Side-chain swaps in a minibinder for a Burkholderia Nudix hydrolase

The starting design is a 72-residue minibinder that rests its third and fourth helices and its tail against a Nudix hydrolase from Burkholderia.

Target sequence: MYCVKCGQPMSRRIPDGDGRARDVCEGCGFIHYENPRSVVGTVPQLGDCIILCRRAIAPRRGYWTLPAGFLETGETTEEGAARETREEAGVEVQVGELFSVVNVVHVHHVYLFYLGVAQSSQLVPGIESLEARIVSASEVPWDEIAFPAVTYTLKRFFADREAGCIASGQFRVHSTSLSMSFVE

Starting binder: SEERALLEKAKAILAKGDGALREFLRTLSADPELRDFAIDMAYNLFYNPKSGVTEEEKEVLVKVMQFFSGKI

In silico complex, binder last:
Amino acid sequence: MYCVKCGQPMSRRIPDGDGRARDVCEGCGFIHYENPRSVVGTVPQLGDCIILCRRAIAPRRGYWTLPAGFLETGETTEEGAARETREEAGVEVQVGELFSVVNVVHVHHVYLFYLGVAQSSQLVPGIESLEARIVSASEVPWDEIAFPAVTYTLKRFFADREAGCIASGQFRVHSTSLSMSFVE
Amino acid sequence: SEERALLEKAKAILAKGDGALREFLRTLSADPELRDFAIDMAYNLFYNPKSGVTEEEKEVLVKVMQFFSGKI
Repeated sequence: MYCVKCGQPMSRRIPDGDGRARDVCEGCGFIHYENPRSVVGTVPQLGDCIILCRRAIAPRRGYWTLPAGFLETGETTEEGAARETREEAGVEVQVGELFSVVNVVHVHHVYLFYLGVAQSSQLVPGIESLEARIVSASEVPWDEIAFPAVTYTLKRFFADREAGCIASGQFRVHSTSLSMSFVE
Repeated sequence: SEERALLEKAKAILAKGDGALREFLRTLSADPELRDFAIDMAYNLFYNPKSGVTEEEKEVLVKVMQFFSGKI
């Protein structure tokens, strides 16, 4: 890696006052910080159904996911969740409460999923989606879900809905960290 | 399988060090089709609960996934 400030080579070392190896420019002292990415999305409800998107891009092309993507500078997590739902499923969503936070440390991601109420049943898959589909709880293709953060979120969502907690608003945010072990 | 063959190649290269693996993945990424295959291979094998990958192989897959984590 070469420094974006001065073009000199960078080396991996622990900067003074830091506890962590970084790429540091040998010429000018610029430090390249690496931070996890936030993935923001919704559980877009439509009556008793939800909206899923089938991925057109790697990783997990052809697998199903909730509409989600990287948070952008200049927007809140709620705004990003709505934007990604519009982009991937072509539907406006009324964003509700934060529902889940899933740490996926081994790939440097944090997922935030908000409850959402879809404002239309007319879906338009975005360029990153092969298709978008309205599915009931029994139609969820569990063996074809792209990421364990999505599986975690959906299982908690349907359990809370069955218990009446979604309708009453009497749920707590579901938070977990996914290890390198398999999700069961 | 092609996925298993790529995993075996990545294991052999990692035995030479993390730098060798990063260089292999960088070179492979010049071909977008091979890049996408490598990304899918890593995620598909890692997230399949019945894949039969060893714990050592999971470490290799994580390194591949981490190499691509900010590029997707």

On binder helix 3, Asp36 and Asp40 form salt bridges with target Arg61, Tyr43 lies against target Pro59, Arg60 and Phe147, and Tyr47 hydrogen-bonds to target His106. Helix 4 covers the target's His106 to His108 and Met180.

All structures and binding changes here come from computation rather than measurement. Each round alters the template, meaning the best design so far, and its swaps carry forward only if they improve on it.

1. How would you categorise binder tyrosine 43 to aspartate: affinity-enhancing, affinity-reducing or affinity-neutral? Prediction: Affinity-reducing. Aspartate still meets target Pro59 and Arg60 but misses Phe147, and the backbone of binder Ser69 loses its hydrogen bond to target His109. A short, charged group is probably a poor substitute for a ring on this largely nonpolar patch.

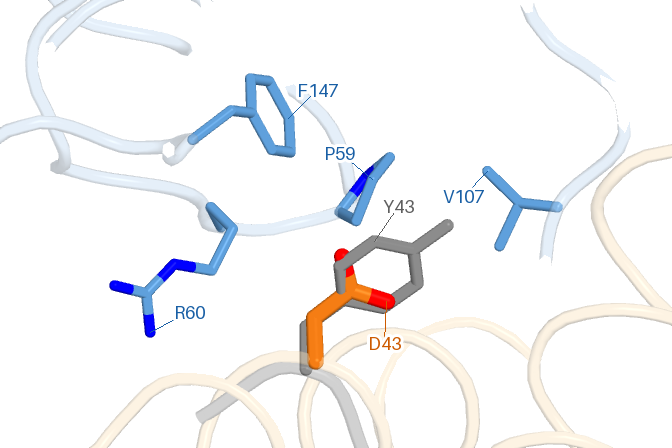
Tyrosine 43 to aspartate, with the old side chain gray, the new one orange, and target Pro59, Arg60, Val107 and Phe147 blue. Here and below, any dashes link polar atoms that lie close in one sampled model; the description keeps to bonds found in a majority of the models.

2. What affinity change is expected from phenylalanine 37 to alanine, on helix 3? Prediction: An increase. The ring only grazes target Arg61, and alanine makes no lasting contact, but binder Asp40 gains a hydrogen bond to that arginine's backbone. Removing bulk may let the helix settle better against the target loop. Ala37 joins the template.

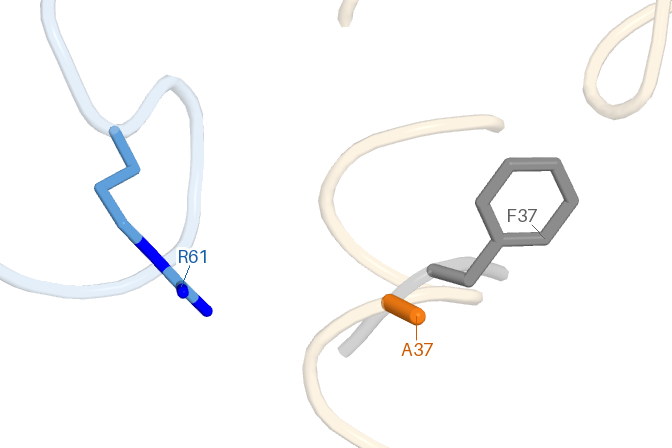
Phenylalanine 37 to alanine, beside target Arg61.

3. Does aspartate 40 to arginine leave affinity intact? Prediction: No, it drops sharply. Aspartate pairs with the charge of target Arg61 and hydrogen-bonds to the backbone of Arg60 and Arg61. The variant cannot be placed reliably on the target, plausibly because it brings a positive charge to an already positive loop.

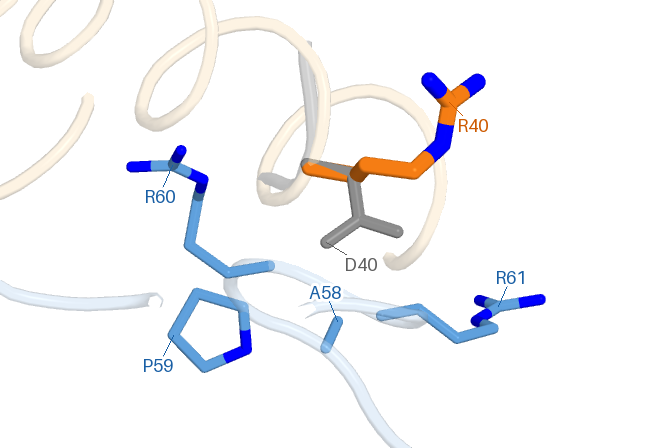
Aspartate 40 to arginine, overlaid on the template's pose, with target Ala58, Pro59, Arg60 and Arg61.

4. Is the valine 62 to tyrosine variant worse at binding than the template? Prediction: Yes, it is worse. Either side chain on helix 4 rests against target His106 and Met180, but binder Asp40 loses its hydrogen bond to the target Arg61 backbone. The larger ring may nudge the binder out of position.

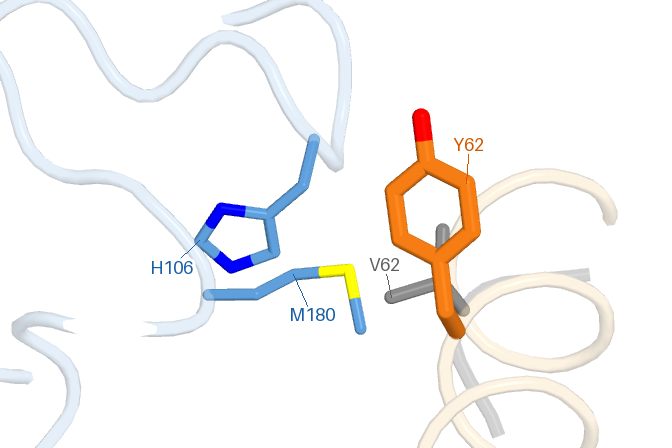
Valine 62 to tyrosine, with target His106 and Met180.

5. Does glutamine 66 to asparagine, on helix 4, count as enhancing, reducing or neutral for affinity? Prediction: Affinity-reducing. Both amides hydrogen-bond to the backbone of target His106, but only glutamine also lies against His108. Asparagine, a carbon shorter, seems to lack the reach.

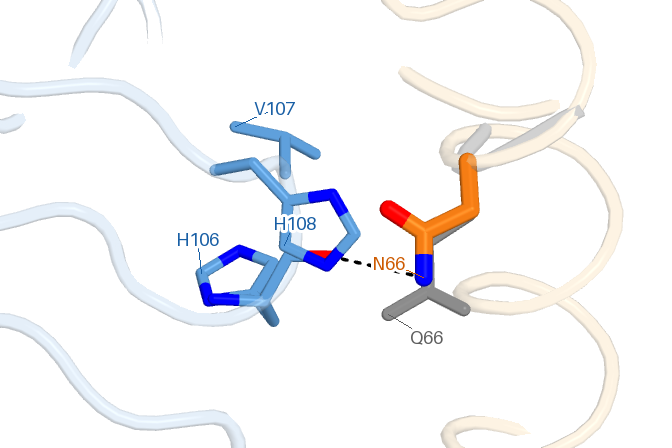
Glutamine 66 to asparagine, with target His106, Val107 and His108.

6. What should happen to affinity with tyrosine 47 to arginine? Prediction: A large decrease. Tyrosine hydrogen-bonds to target His106 and sits against Pro148 and Phe182, whereas the variant has no dependable binding position. A flexible, charged chain probably cannot replace the ring's flat packing surface.

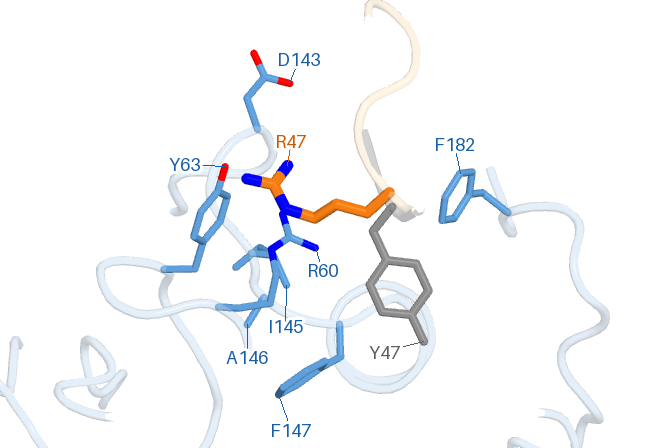
Tyrosine 47 to arginine, overlaid on the template's pose, near target Arg60, Tyr63, Phe147 and Phe182.

7. Does affinity survive tyrosine 47 to arginine together with isoleucine 72 to valine? Prediction: No, it falls steeply. In the template, the terminal Ile72 touches target Pro59. This variant again has no trustworthy placement, so its contacts are unknown. Round 6 shows that Arg47 suffices for a large predicted loss, leaving the valine's effect unresolved.

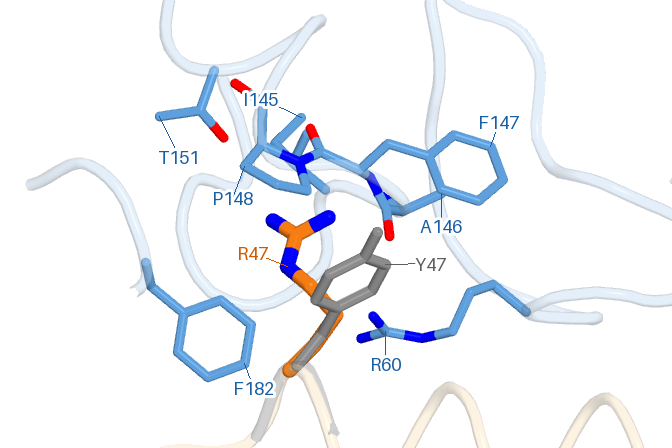
Tyrosine 47 to arginine in the paired swap, overlaid on the template's pose, near target Arg60, Phe147, Pro148 and Phe182.

8. Does lysine 58 to methionine, on helix 4, make a weaker binder than the template? Prediction: Yes, it is weaker. Lysine skims target Met180, Ser181 and Phe182, while methionine settles against Phe182. That looks chemically reasonable, and the contacts do not explain the loss.

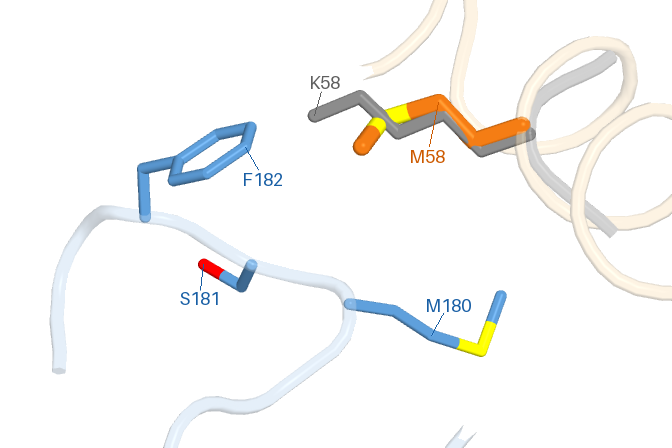
Lysine 58 to methionine, with target Met180, Ser181 and Phe182.

9. Is aspartate 36 to tyrosine affinity-enhancing, affinity-reducing or affinity-neutral? Prediction: Strongly affinity-reducing. Both residues touch target Ala58, so packing offers no clear reason. Aspartate pairs with target Arg61 in the starting design, which suggests that negative charge here may help even without a steady salt bridge.

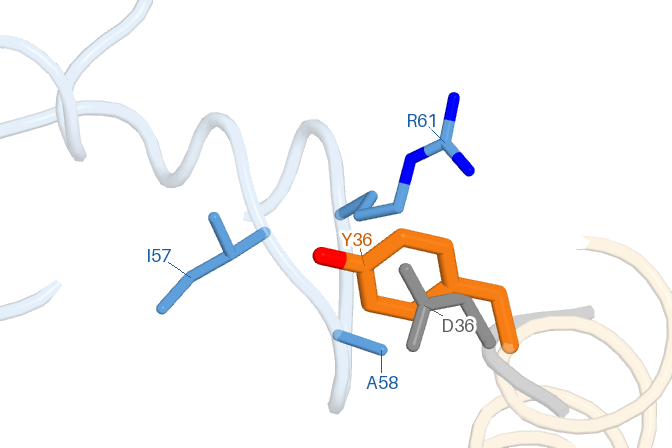
Aspartate 36 to tyrosine, with target Ile57, Ala58 and Arg61.

10. What is the expected affinity change for tyrosine 43 to tryptophan? Prediction: An increase. The target partners remain Pro59, Arg60 and Phe147, but the broader indole ring probably covers them more fully. This reading also fits the predicted loss with aspartate in round 1. Trp43 enters the template.

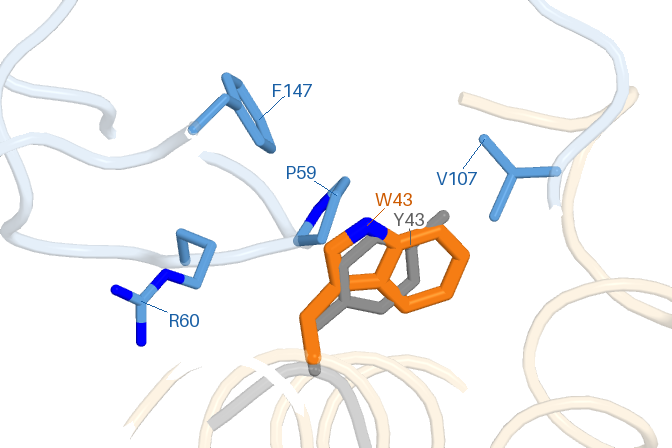
Tyrosine 43 to tryptophan, with target Pro59, Arg60, Val107 and Phe147.

11. Is affinity intact after aspartate 36 to valine plus aspartate 40 to glycine? Prediction: No, it drops a long way. Val36 only brushes target Ala58, and Gly40 gives up the salt bridge and hydrogen bonds to the target's Arg60–Arg61 stretch. Glycine may also loosen the helix. Neither swap is tested alone, so the blame cannot be divided.

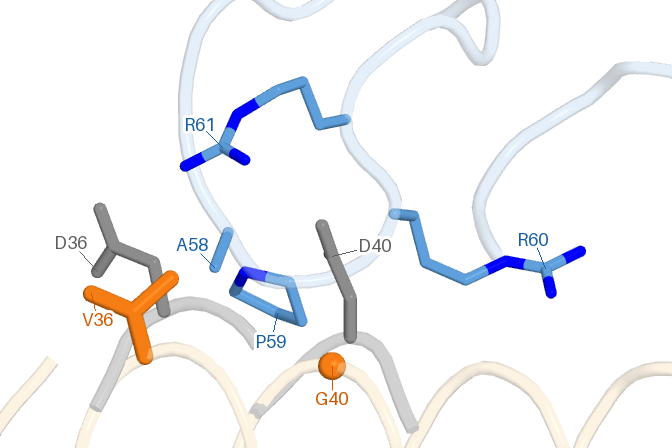
Aspartate 36 to valine and aspartate 40 to glycine, with target Ala58, Pro59, Arg60 and Arg61.

12. Does the leucine 14 to alanine variant bind worse than the template? Prediction: No, it is about equivalent. This position lies on helix 1, where neither side chain has a regular partner on the target. The template keeps its leucine.

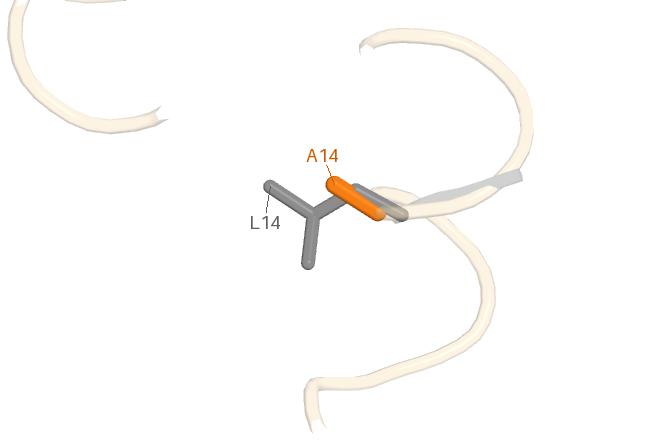
Leucine 14 to alanine, with no target residue near enough to draw.

13. Which category fits lysine 71 to tyrosine, in the tail: enhancing, reducing or neutral? Prediction: Affinity-enhancing. Neither residue holds a contact with the target, so the effect is probably indirect. Binder Trp43 now reaches target Val107 and binder Tyr47 leans on target His106, while binder Ser69 lets go of Val107. Tyr71 is carried forward.

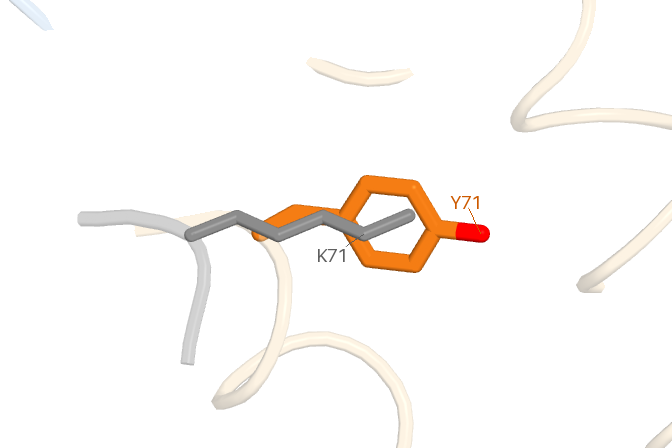
Lysine 71 to tyrosine, with no target residue within drawing range.

14. What change in affinity would you expect from glutamine 66 to arginine? Prediction: None to speak of. Arginine preserves the hydrogen bond to the target His106 backbone and the contact with His108, and adds packing against His106. Set beside round 5, this suggests that length matters more than charge here. Gln66 stays.

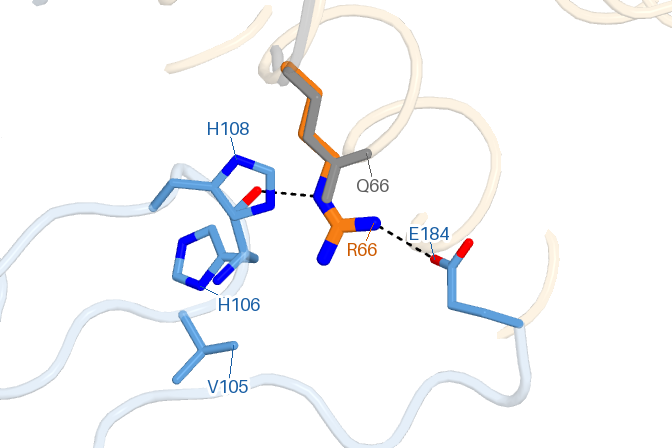
Glutamine 66 to arginine, with target Val105, His106, His108 and Glu184.

15. Do isoleucine 39 to arginine and isoleucine 72 to leucine together leave affinity intact? Prediction: Yes, essentially intact. On helix 3, Arg39 keeps isoleucine's contacts with target Ala58 and Pro59 and adds a hydrogen bond to the Ala58 backbone. Binder residue 72 trades target Arg37 and Pro59 for Val39, Phe70 and Phe147. Meanwhile binder Phe46, Tyr47 and Ser69 shed contacts, so gains and losses may cancel. Neither swap is kept.

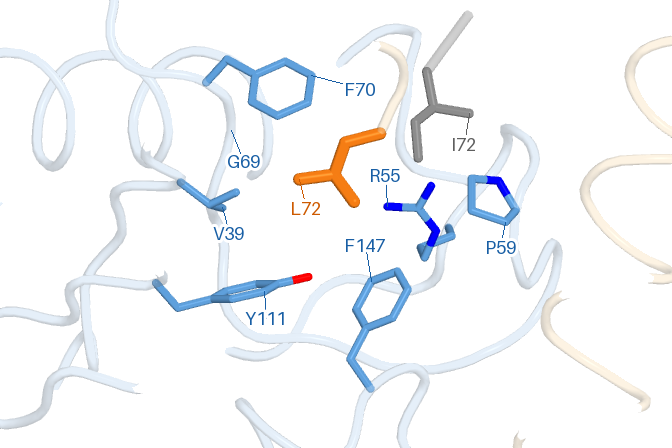
Isoleucine 72 to leucine, near target Val39, Pro59, Phe70 and Phe147.

16. Is the tryptophan 43 to valine variant a poorer binder than the template? Prediction: Yes, far poorer. Valine retains target Pro59 and Arg60 but loses Val107 and Phe147. Binder Ile39 and Asp40 also come away from target Ala58, and Asp40 loses its hydrogen bond to the target Arg61 backbone. The tail gains contact with Val107, but binder Arg22 nears the like-charged target Arg12. As in rounds 1 and 10, a large ring appears to suit this position.

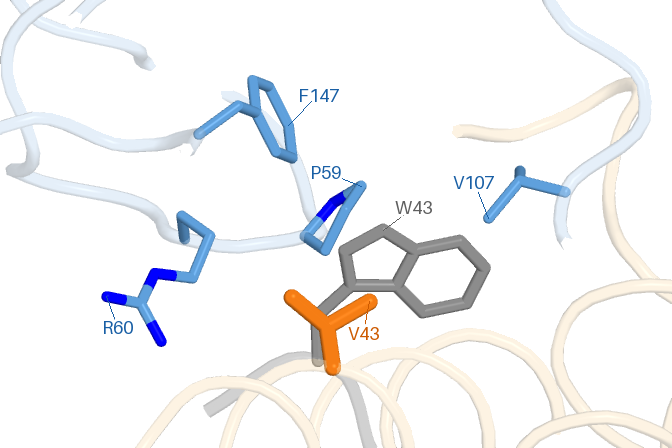
Tryptophan 43 to valine, with target Pro59, Arg60, Val107 and Phe147.

17. How would you categorise leucine 14 to alanine combined with phenylalanine 46 to glutamine: enhancing, reducing or neutral? Prediction: Affinity-enhancing. Position 14 remains off the interface. On helix 3, Phe46 rests against target His106 and Phe182, whereas Gln46 merely grazes Met180. Binder Ser69 regains target Val107, and binder Tyr47 stops packing against His106. Ala14 alone is neutral on an earlier template, which points toward Gln46, though the contacts do not explain the gain. Both swaps are kept.

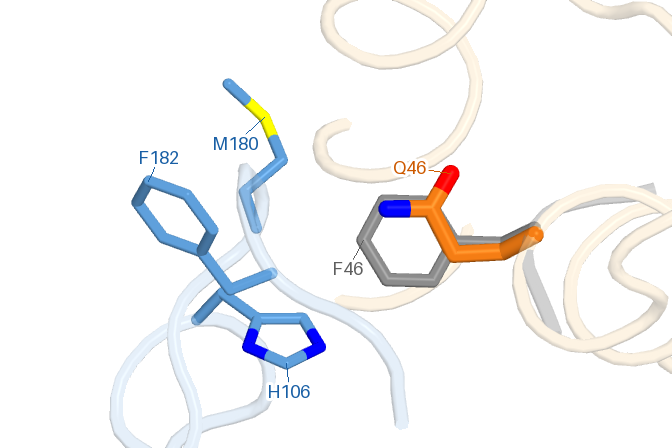
Phenylalanine 46 to glutamine, with target His106, Met180 and Phe182.

The best design overall comes from round 17. It carries Ala14, Ala37, Trp43, Gln46 and Tyr71, and is predicted to bind far better than the start.

Final binder: SEERALLEKAKAIAAKGDGALREFLRTLSADPELRDAAIDMAWNLQYNPKSGVTEEEKEVLVKVMQFFSGYI

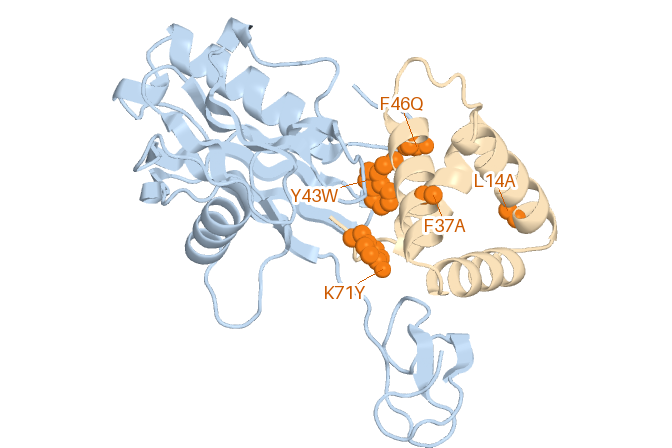
The final complex, with the target pale blue, the binder pale orange, and side chains that differ from the start as orange spheres.

The predictions favor an acidic face on helix 3 opposite the target loop bearing Arg60 and Arg61. Binder Asp40 supplies the salt bridge and hydrogen bonds to the loop's backbone, with Asp36 and Ile39 packing alongside and Asn44 hydrogen-bonding to target Arg60. They also favor a large aromatic at binder position 43, where tryptophan spans target Pro59, Arg60, Val107 and Phe147, and tyrosine at 47 against target Pro148.

On helix 4, the modelled preference is for compact valine at 62 and a long hydrogen-bond donor, glutamine or arginine, at 66. Binder Met65 and Ser69 cover target Val107, and the tail's Ile72 sits among target Val39, Phe70, Tyr111 and Phe147. Around the binder's edges, the predictions prefer alanine at 37, lysine at 58, tyrosine at 71 and probably glutamine at 46, so extra contact is not always a benefit. They argue against removing or reversing the negative charges at 36 and 40, shrinking 43, placing arginine at 47, putting a bulky ring at 62 or shortening 66.